# Nanobody design against a Paenibacillus larvae protein

The target is the RNA polymerase sigma factor 70 region 4 type 2 domain-containing protein of Paenibacillus larvae.

Target sequence: MEEQIRNDILHQAINQLKPKYRQIIIEFYFQEKPYKEIAQRLGLSQQALAQTLFRARKKLLHYFSKKWGRQTP

Starting nanobody, numbered sequentially: EVQLQASGGGLVQAGGSLRLSCAASGSLSGYNTMAWYRQSPGKERELVAKSYGGIIVYADSVKGRFTISNDAAKNTVDLQMNSLKPEDTAVYYCNAGNLSLRIIIGDGDDVWGQGTQVTVSS

Here is the predicted structure of the unmutated complex.
Amino acid sequence: MEEQIRNDILHQAINQLKPKYRQIIIEFYFQEKPYKEIAQRLGLSQQALAQTLFRARKKLLHYFSKKWGRQTP
Amino acid sequence: EVQLQASGGGLVQAGGSLRLSCAASGSLSGYNTMAWYRQSPGKERELVAKSYGGIIVYADSVKGRFTISNDAAKNTVDLQMNSLKPEDTAVYYCNAGNLSLRIIIGDGDDVWGQGTQVTVSS
């Protein structure tokens, strides 16, 4: 029950991300692409990609946290 | 607790096929991914195929040649490998994980099976 709710809320939070952030989250976590591959596709240094991923994950967790608080008393 | 047992590796000629199986003992209810990874000598371990619910992802190097599937009757996750190349030579590992926890807390308690050697001769 709680695991399924967590999965559903995470998917909703991912879908609330801007397309650029959502794609980076999908490529890094779901598809497990190396930093080099993602950075090359985006024309970024690996350091710049790391910063972008950090911001994307931070935004994702912000949306997750808000949705979690609404659905889990 | 769950344990994973990989089987089906072996020696095969280029162009041939192999089917790997990953059998689970115990409950997988705490996991939402099943995956196959491989590691060649001198290289880092890489994802080969991952199943997350009904969503399946393949490494670019194996798309169109490998197929991951679940067999609920046998409680296994299988990897059908066709059109094998010498570059596919590696130790193959199966894995059960939780993608949600990995994203939320940065770590999950993944379960790894023992590796099974696949050797593709030219």

All structures and outcomes here are computed predictions, untested by experiment.

## Design 1

N32L with L101V improves predicted binding: agree or disagree? Disagree; it is far worse, so the starting nanobody remains the current lead. In CDR1, N32 hydrogen-bonds to target N7, while L101 in CDR3 rests against target R6. Leucine cannot make that bond and valine has less reach, but the variant has no reliable modelled position to confirm either explanation.

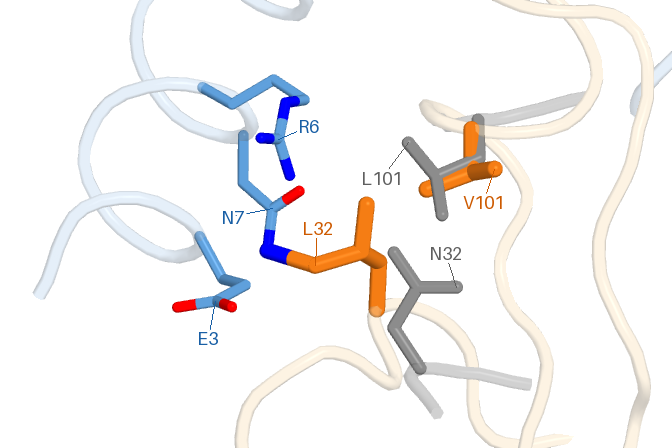
N32L and L101V near target E3, R6 and N7, with old side chains gray, new ones orange and target residues blue. Only one of the repeated predictions is pictured each time, with dashes for its possible hydrogen bonds; the discussion ignores those that don't recur across predictions.

## Design 2

Is the binder improved by K50S, S100G and I103V? It appears not; predicted binding worsens. In the current lead, K50 forms a salt bridge with target E32, S100 hydrogen-bonds to target N7, and I103 meets target L10 and Y29. Shorter side chains may forfeit these contacts, though the variant's placement is uncertain.

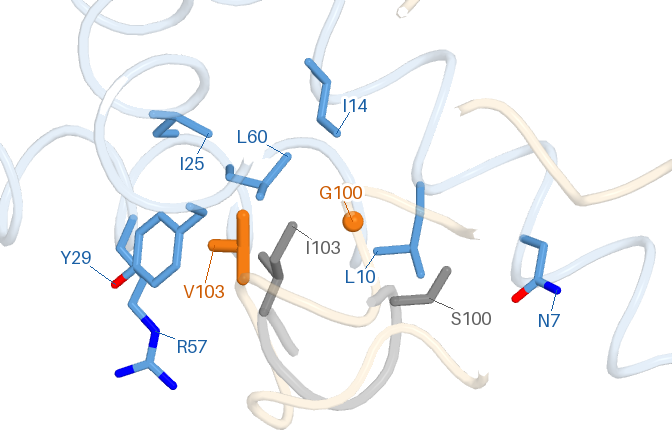
I103V and S100G near target N7, L10, Y29 and R57.

## Design 3

Are Y52F, V57A and L99V expected to enhance or reduce affinity? They are expected to enhance it, and all carry forward. Position 52 in CDR2 loses its hydrogen bond to target H11 but now nestles among target N7, L10, H11 and F30. The smaller A57 and V99 still touch target F30, while binder S29 and G30 take over from N98 in bonding to target E3. Phenylalanine may suit this partly nonpolar patch, though no replacement is isolated.

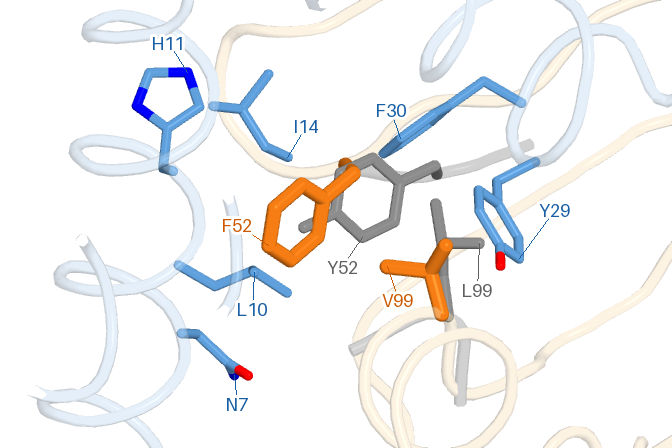
Y52F and L99V near target N7, L10, H11 and F30.

## Design 4

F52W with V99S is predicted to beat the current lead: agree or disagree? Disagree; it fares far worse and cannot be placed reliably. Tryptophan may be too bulky for F52's niche, and polar serine may be a poor substitute for V99 against the ring of target F30.

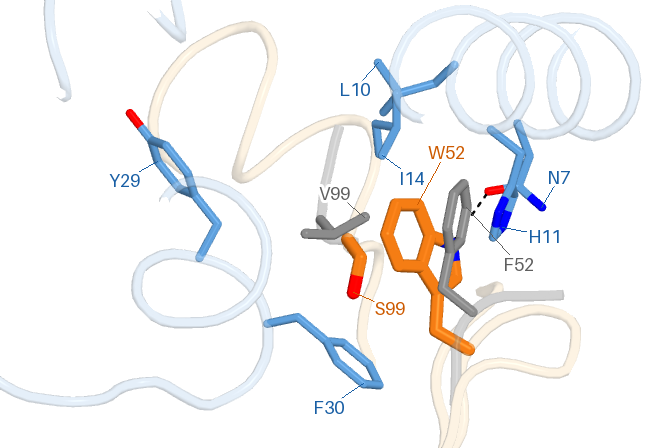
F52W and V99S near target L10, H11 and F30.

## Design 5

Do K50Y and G54T improve the binder? Apparently not; predicted binding is far worse, with no dependable complex. G54 only grazes target H11, whereas K50 bonds to the backbone of target Y29 and pairs with target E32. Tyrosine lacks the positive charge for that pairing, a plausible cause.

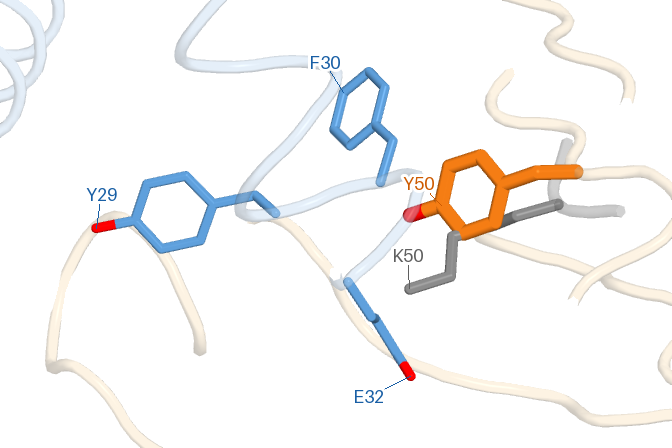
K50Y near target Y29, F30 and E32.

## Design 6

Should I55L and S100H raise or lower affinity? They are expected to raise it, and both join the current lead. L55 keeps contact with target I14 and F30 but leaves H11, to which binder F52 gains a backbone hydrogen bond. Where S100 merely brushes target N7 and L10, H100 lies against target R6, L10 and F64. Its ring may fill space that serine leaves empty, although either replacement could contribute.

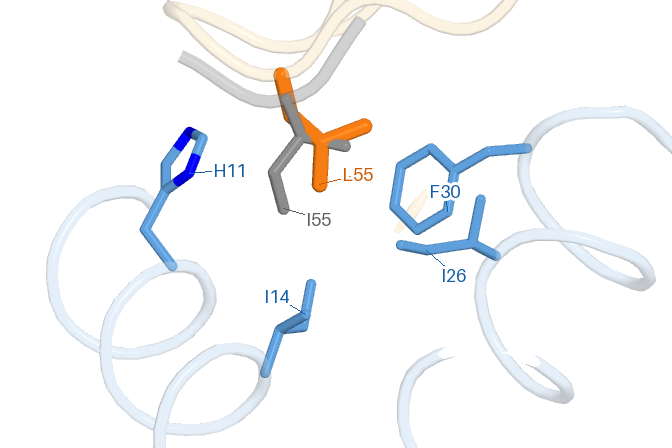
I55L near target H11, I14, I26 and F30.

## Design 7

S29E with Y58T makes a better predicted binder: agree or disagree? Disagree; it is far worse. S29's hydrogen bond to target E3 gives way to neighbouring negative charges, which probably repel. T58 also lacks the backbone hydrogen bond Y58 makes with target Q31, and binder D60 loses its bond there too.

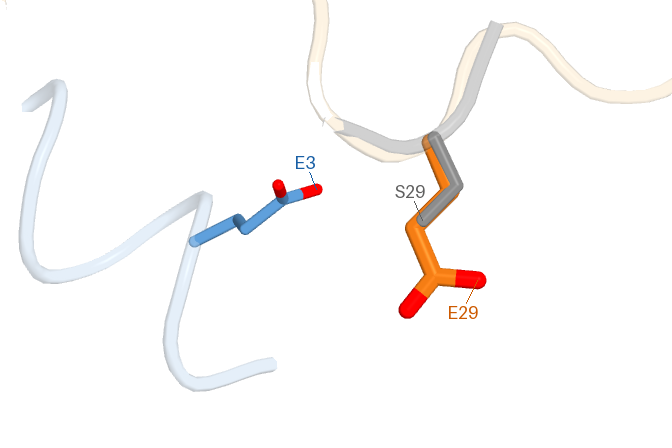
S29E near target E3.

## Design 8

Is the binder improved by S29K, A57M and I103Y? It seems not; predicted binding falls sharply. In the current lead, S29 bonds to target E3, A57 touches target F30, and I103 fits against target Y29 and L60. Larger side chains may crowd these sites, but no trustworthy complex emerges to show it.

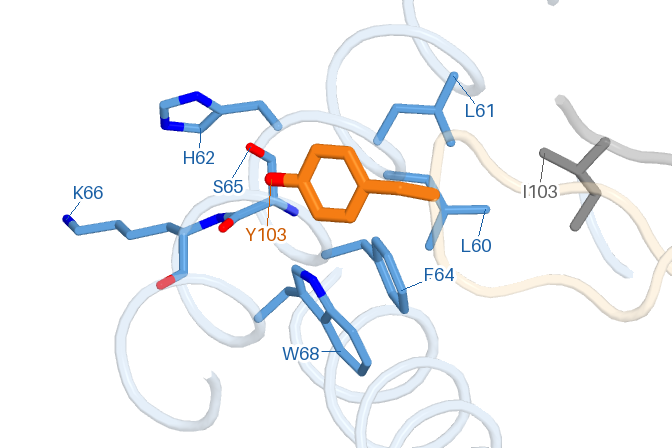
I103Y, with the variant overlaid on the earlier design's pose, near target L60, L61 and F64.

## Design 9

Are G30R and G53T expected to strengthen or weaken binding? They are expected to weaken it. T53 gains contact with target N7 and a hydrogen bond to target H11, but binder positions 29 and 30 release target E3, and F52 loses its backbone bond to H11. The glycines may permit loop shapes that larger residues disturb.

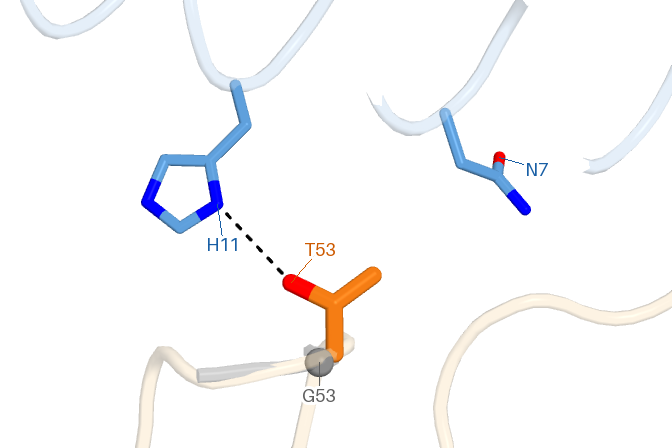
G53T near target N7 and H11.

## Design 10

G30H, K50V and G53Q are predicted to improve on the current lead: agree or disagree? Disagree; the design is far worse. Q53 reaches target N7 and D8, but short, uncharged V50 loses the links to target E32 and Y29, and the CDR1 hydrogen bonds to target E3 vanish. The losses apparently outweigh the gains.

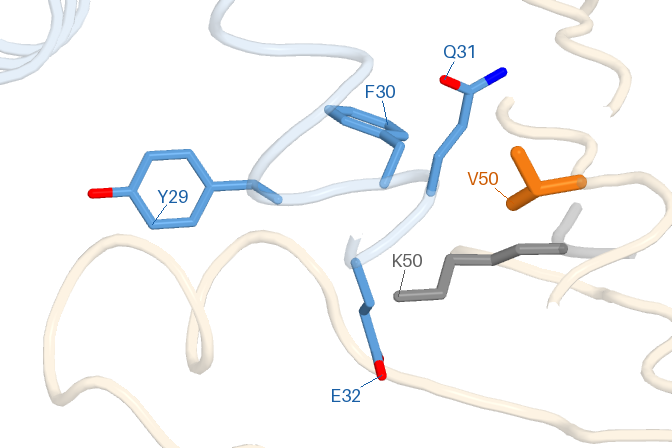
K50V near target Y29, F30, Q31 and E32.

## Design 11

Do F52Y and H100S improve the binder? It appears not; predicted binding is far worse, and placement is uncertain. Serine probably gives up H100's contacts with target R6, L10 and F64, while tyrosine adds a hydroxyl to F52's snug site. Both are starting residues, so their effect may depend on their neighbours.

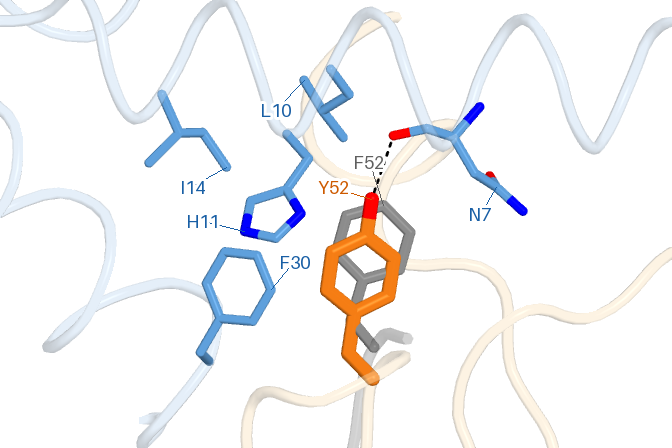
F52Y near target N7, L10, H11 and F30.

## Design 12

Are H100F and R102K expected to enhance or reduce affinity? Neither; the prediction is about equal, and they are not kept. F100 meets target R6, L10 and F64 just as histidine does, suggesting that either ring serves. K102 only skims target Y29, against which R102 rests.

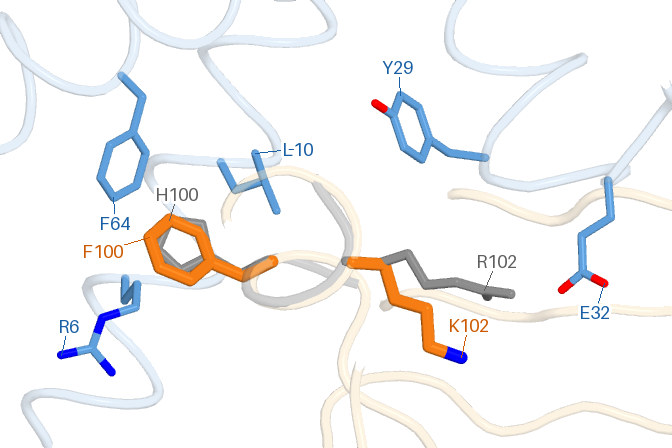
H100F and R102K near target R6, L10, Y29 and F64.

## Design 13

S29N with A57Q gives stronger predicted binding: agree or disagree? Disagree; it is weaker. N29 loses serine's hydrogen bond to target E3. Q57 reaches beyond target F30 to touch I26 and bond with Q31, but binder Y58 and D60 lose their own bonds to Q31. A new contact may come at the expense of existing ones.

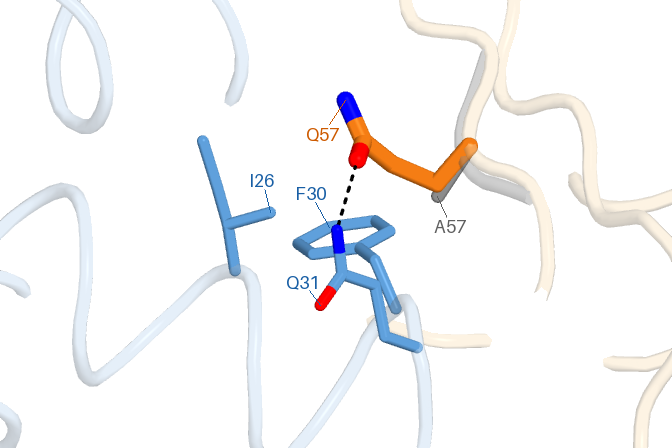
A57Q near target I26, F30 and Q31.

## Design 14

Is the binder improved by G54T and R102K? It appears so; predicted binding is better, and both carry forward. T54, like glycine, hardly meets target H11, and K102 has less contact with target Y29 than arginine does, so the contacts do not explain the gain. Tolerance of T54 here points toward K50Y as the problem in design 5.

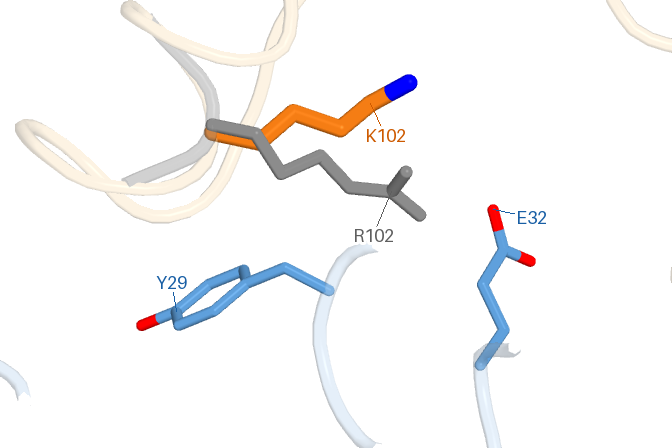
R102K near target Y29 and E32.

## Design 15

Should F52Y and H100L raise or lower affinity? They are expected to lower it greatly. Y52 adds hydrogen bonds to target N7, and L100 retains contact with target R6, L10 and F64. However, binder N32 no longer lies against target N7, nor L55 against target I14. The hydroxyl may disturb its neighbours' fit, though losing the ring at 100 could also matter.

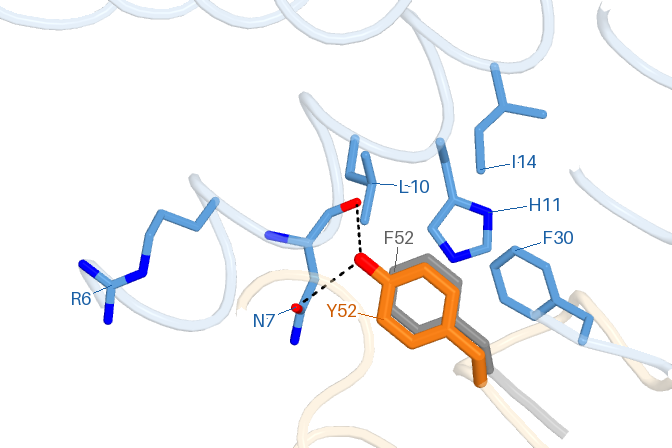
F52Y near target N7, H11, I14 and F30.

## Design 16

S29N with N32D is predicted to outperform the current lead: agree or disagree? Disagree; it does worse. These CDR1 positions lose their hydrogen bonds to target E3 and N7, and H100 trades contact with target L10 and F64 for a bond to target R6. Polarity alone seems insufficient; length and bonding geometry probably matter too.

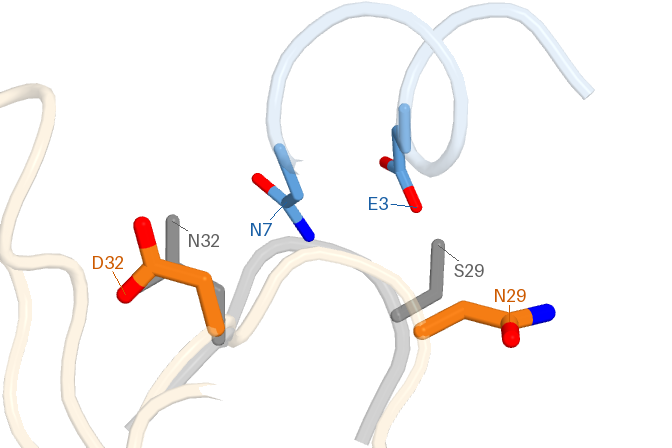
N32D and S29N near target E3 and N7.

## Design 17

Do S29P and I103V improve the binder? Apparently not; predicted binding is far worse. Proline has no hydrogen-bond donor to offer target E3. V103 keeps the backbone bond to target R57 and contact with target Y29, but loses target L60 and L61, nonpolar partners that may need isoleucine's extra carbon.

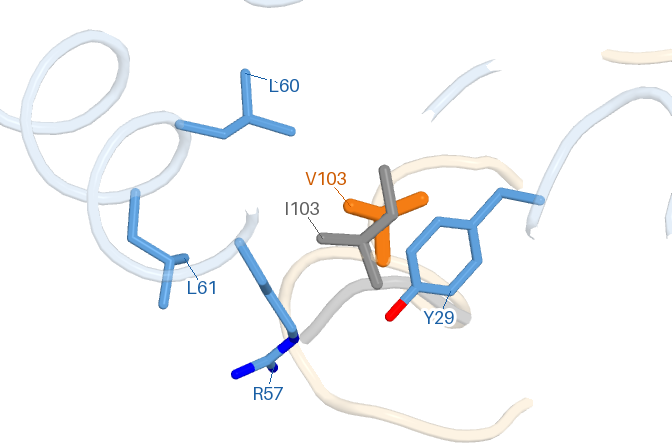
I103V near target Y29, R57, L60 and L61.

## Design 18

Are S29N, N32Q and Y58T expected to strengthen or weaken binding? They are expected to weaken it greatly. These positions lose their hydrogen bonds to target E3, N7 and Q31, respectively. Glutamine's extra length may misplace its amide, and threonine at 58 may shift the backbone.

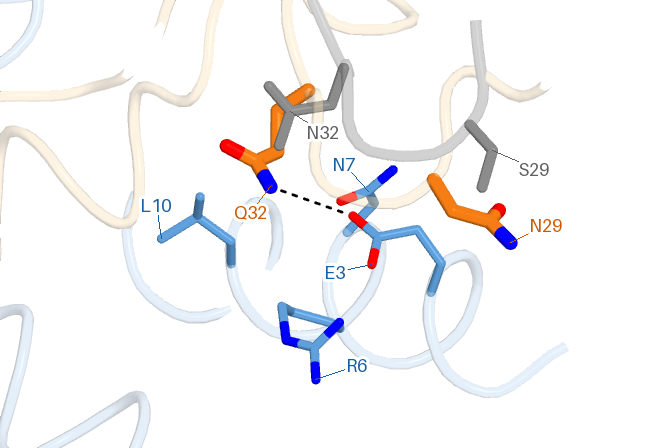
N32Q and S29N near target E3, N7 and L10.

## What the target wants

Design 14 is the best overall, predicted to bind far better than the start. It carries Y52F, G54T, I55L, V57A, L99V, S100H and R102K.

Final sequence: EVQLQASGGGLVQAGGSLRLSCAASGSLSGYNTMAWYRQSPGKERELVAKSFGTLIAYADSVKGRFTISNDAAKNTVDLQMNSLKPEDTAVYYCNAGNVHLKIIIGDGDDVWGQGTQVTVSS

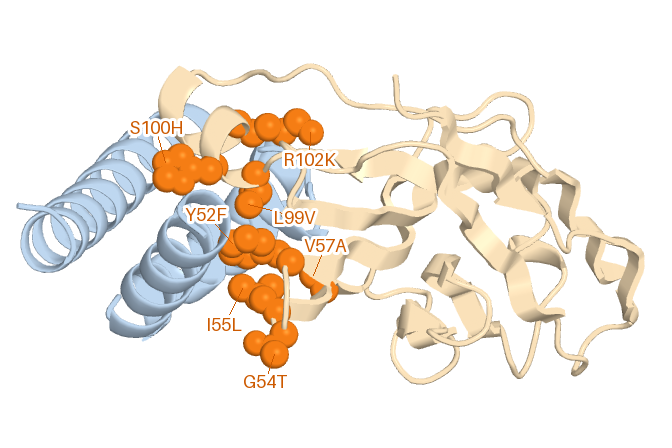
The final complex, with the target pale blue, the binder pale orange and side chains that differ from the start as orange spheres.

The predictions favor a nonpolar cluster around target F30: phenylalanine at binder position 52, leucine at 55, and compact alanine and valine at 57 and 99. In CDR3, they favor a ring at 100 against target R6, L10 and F64, and isoleucine at 103 against target Y29, L60 and L61.

Around these, they favor keeping the polar links: binder S29 and G30 to target E3, N32 to target N7, Y37 and positively charged K50 to target E32, and Y58 and D60 to target Q31.

Because replacements come in groups, individual preferences remain inferences. Still, the predictions disfavor a negative charge beside target E3, removing K50's charge, enlarging binder positions 52 or 57, resizing I103, and gaining hydrogen bonds at the cost of established contacts.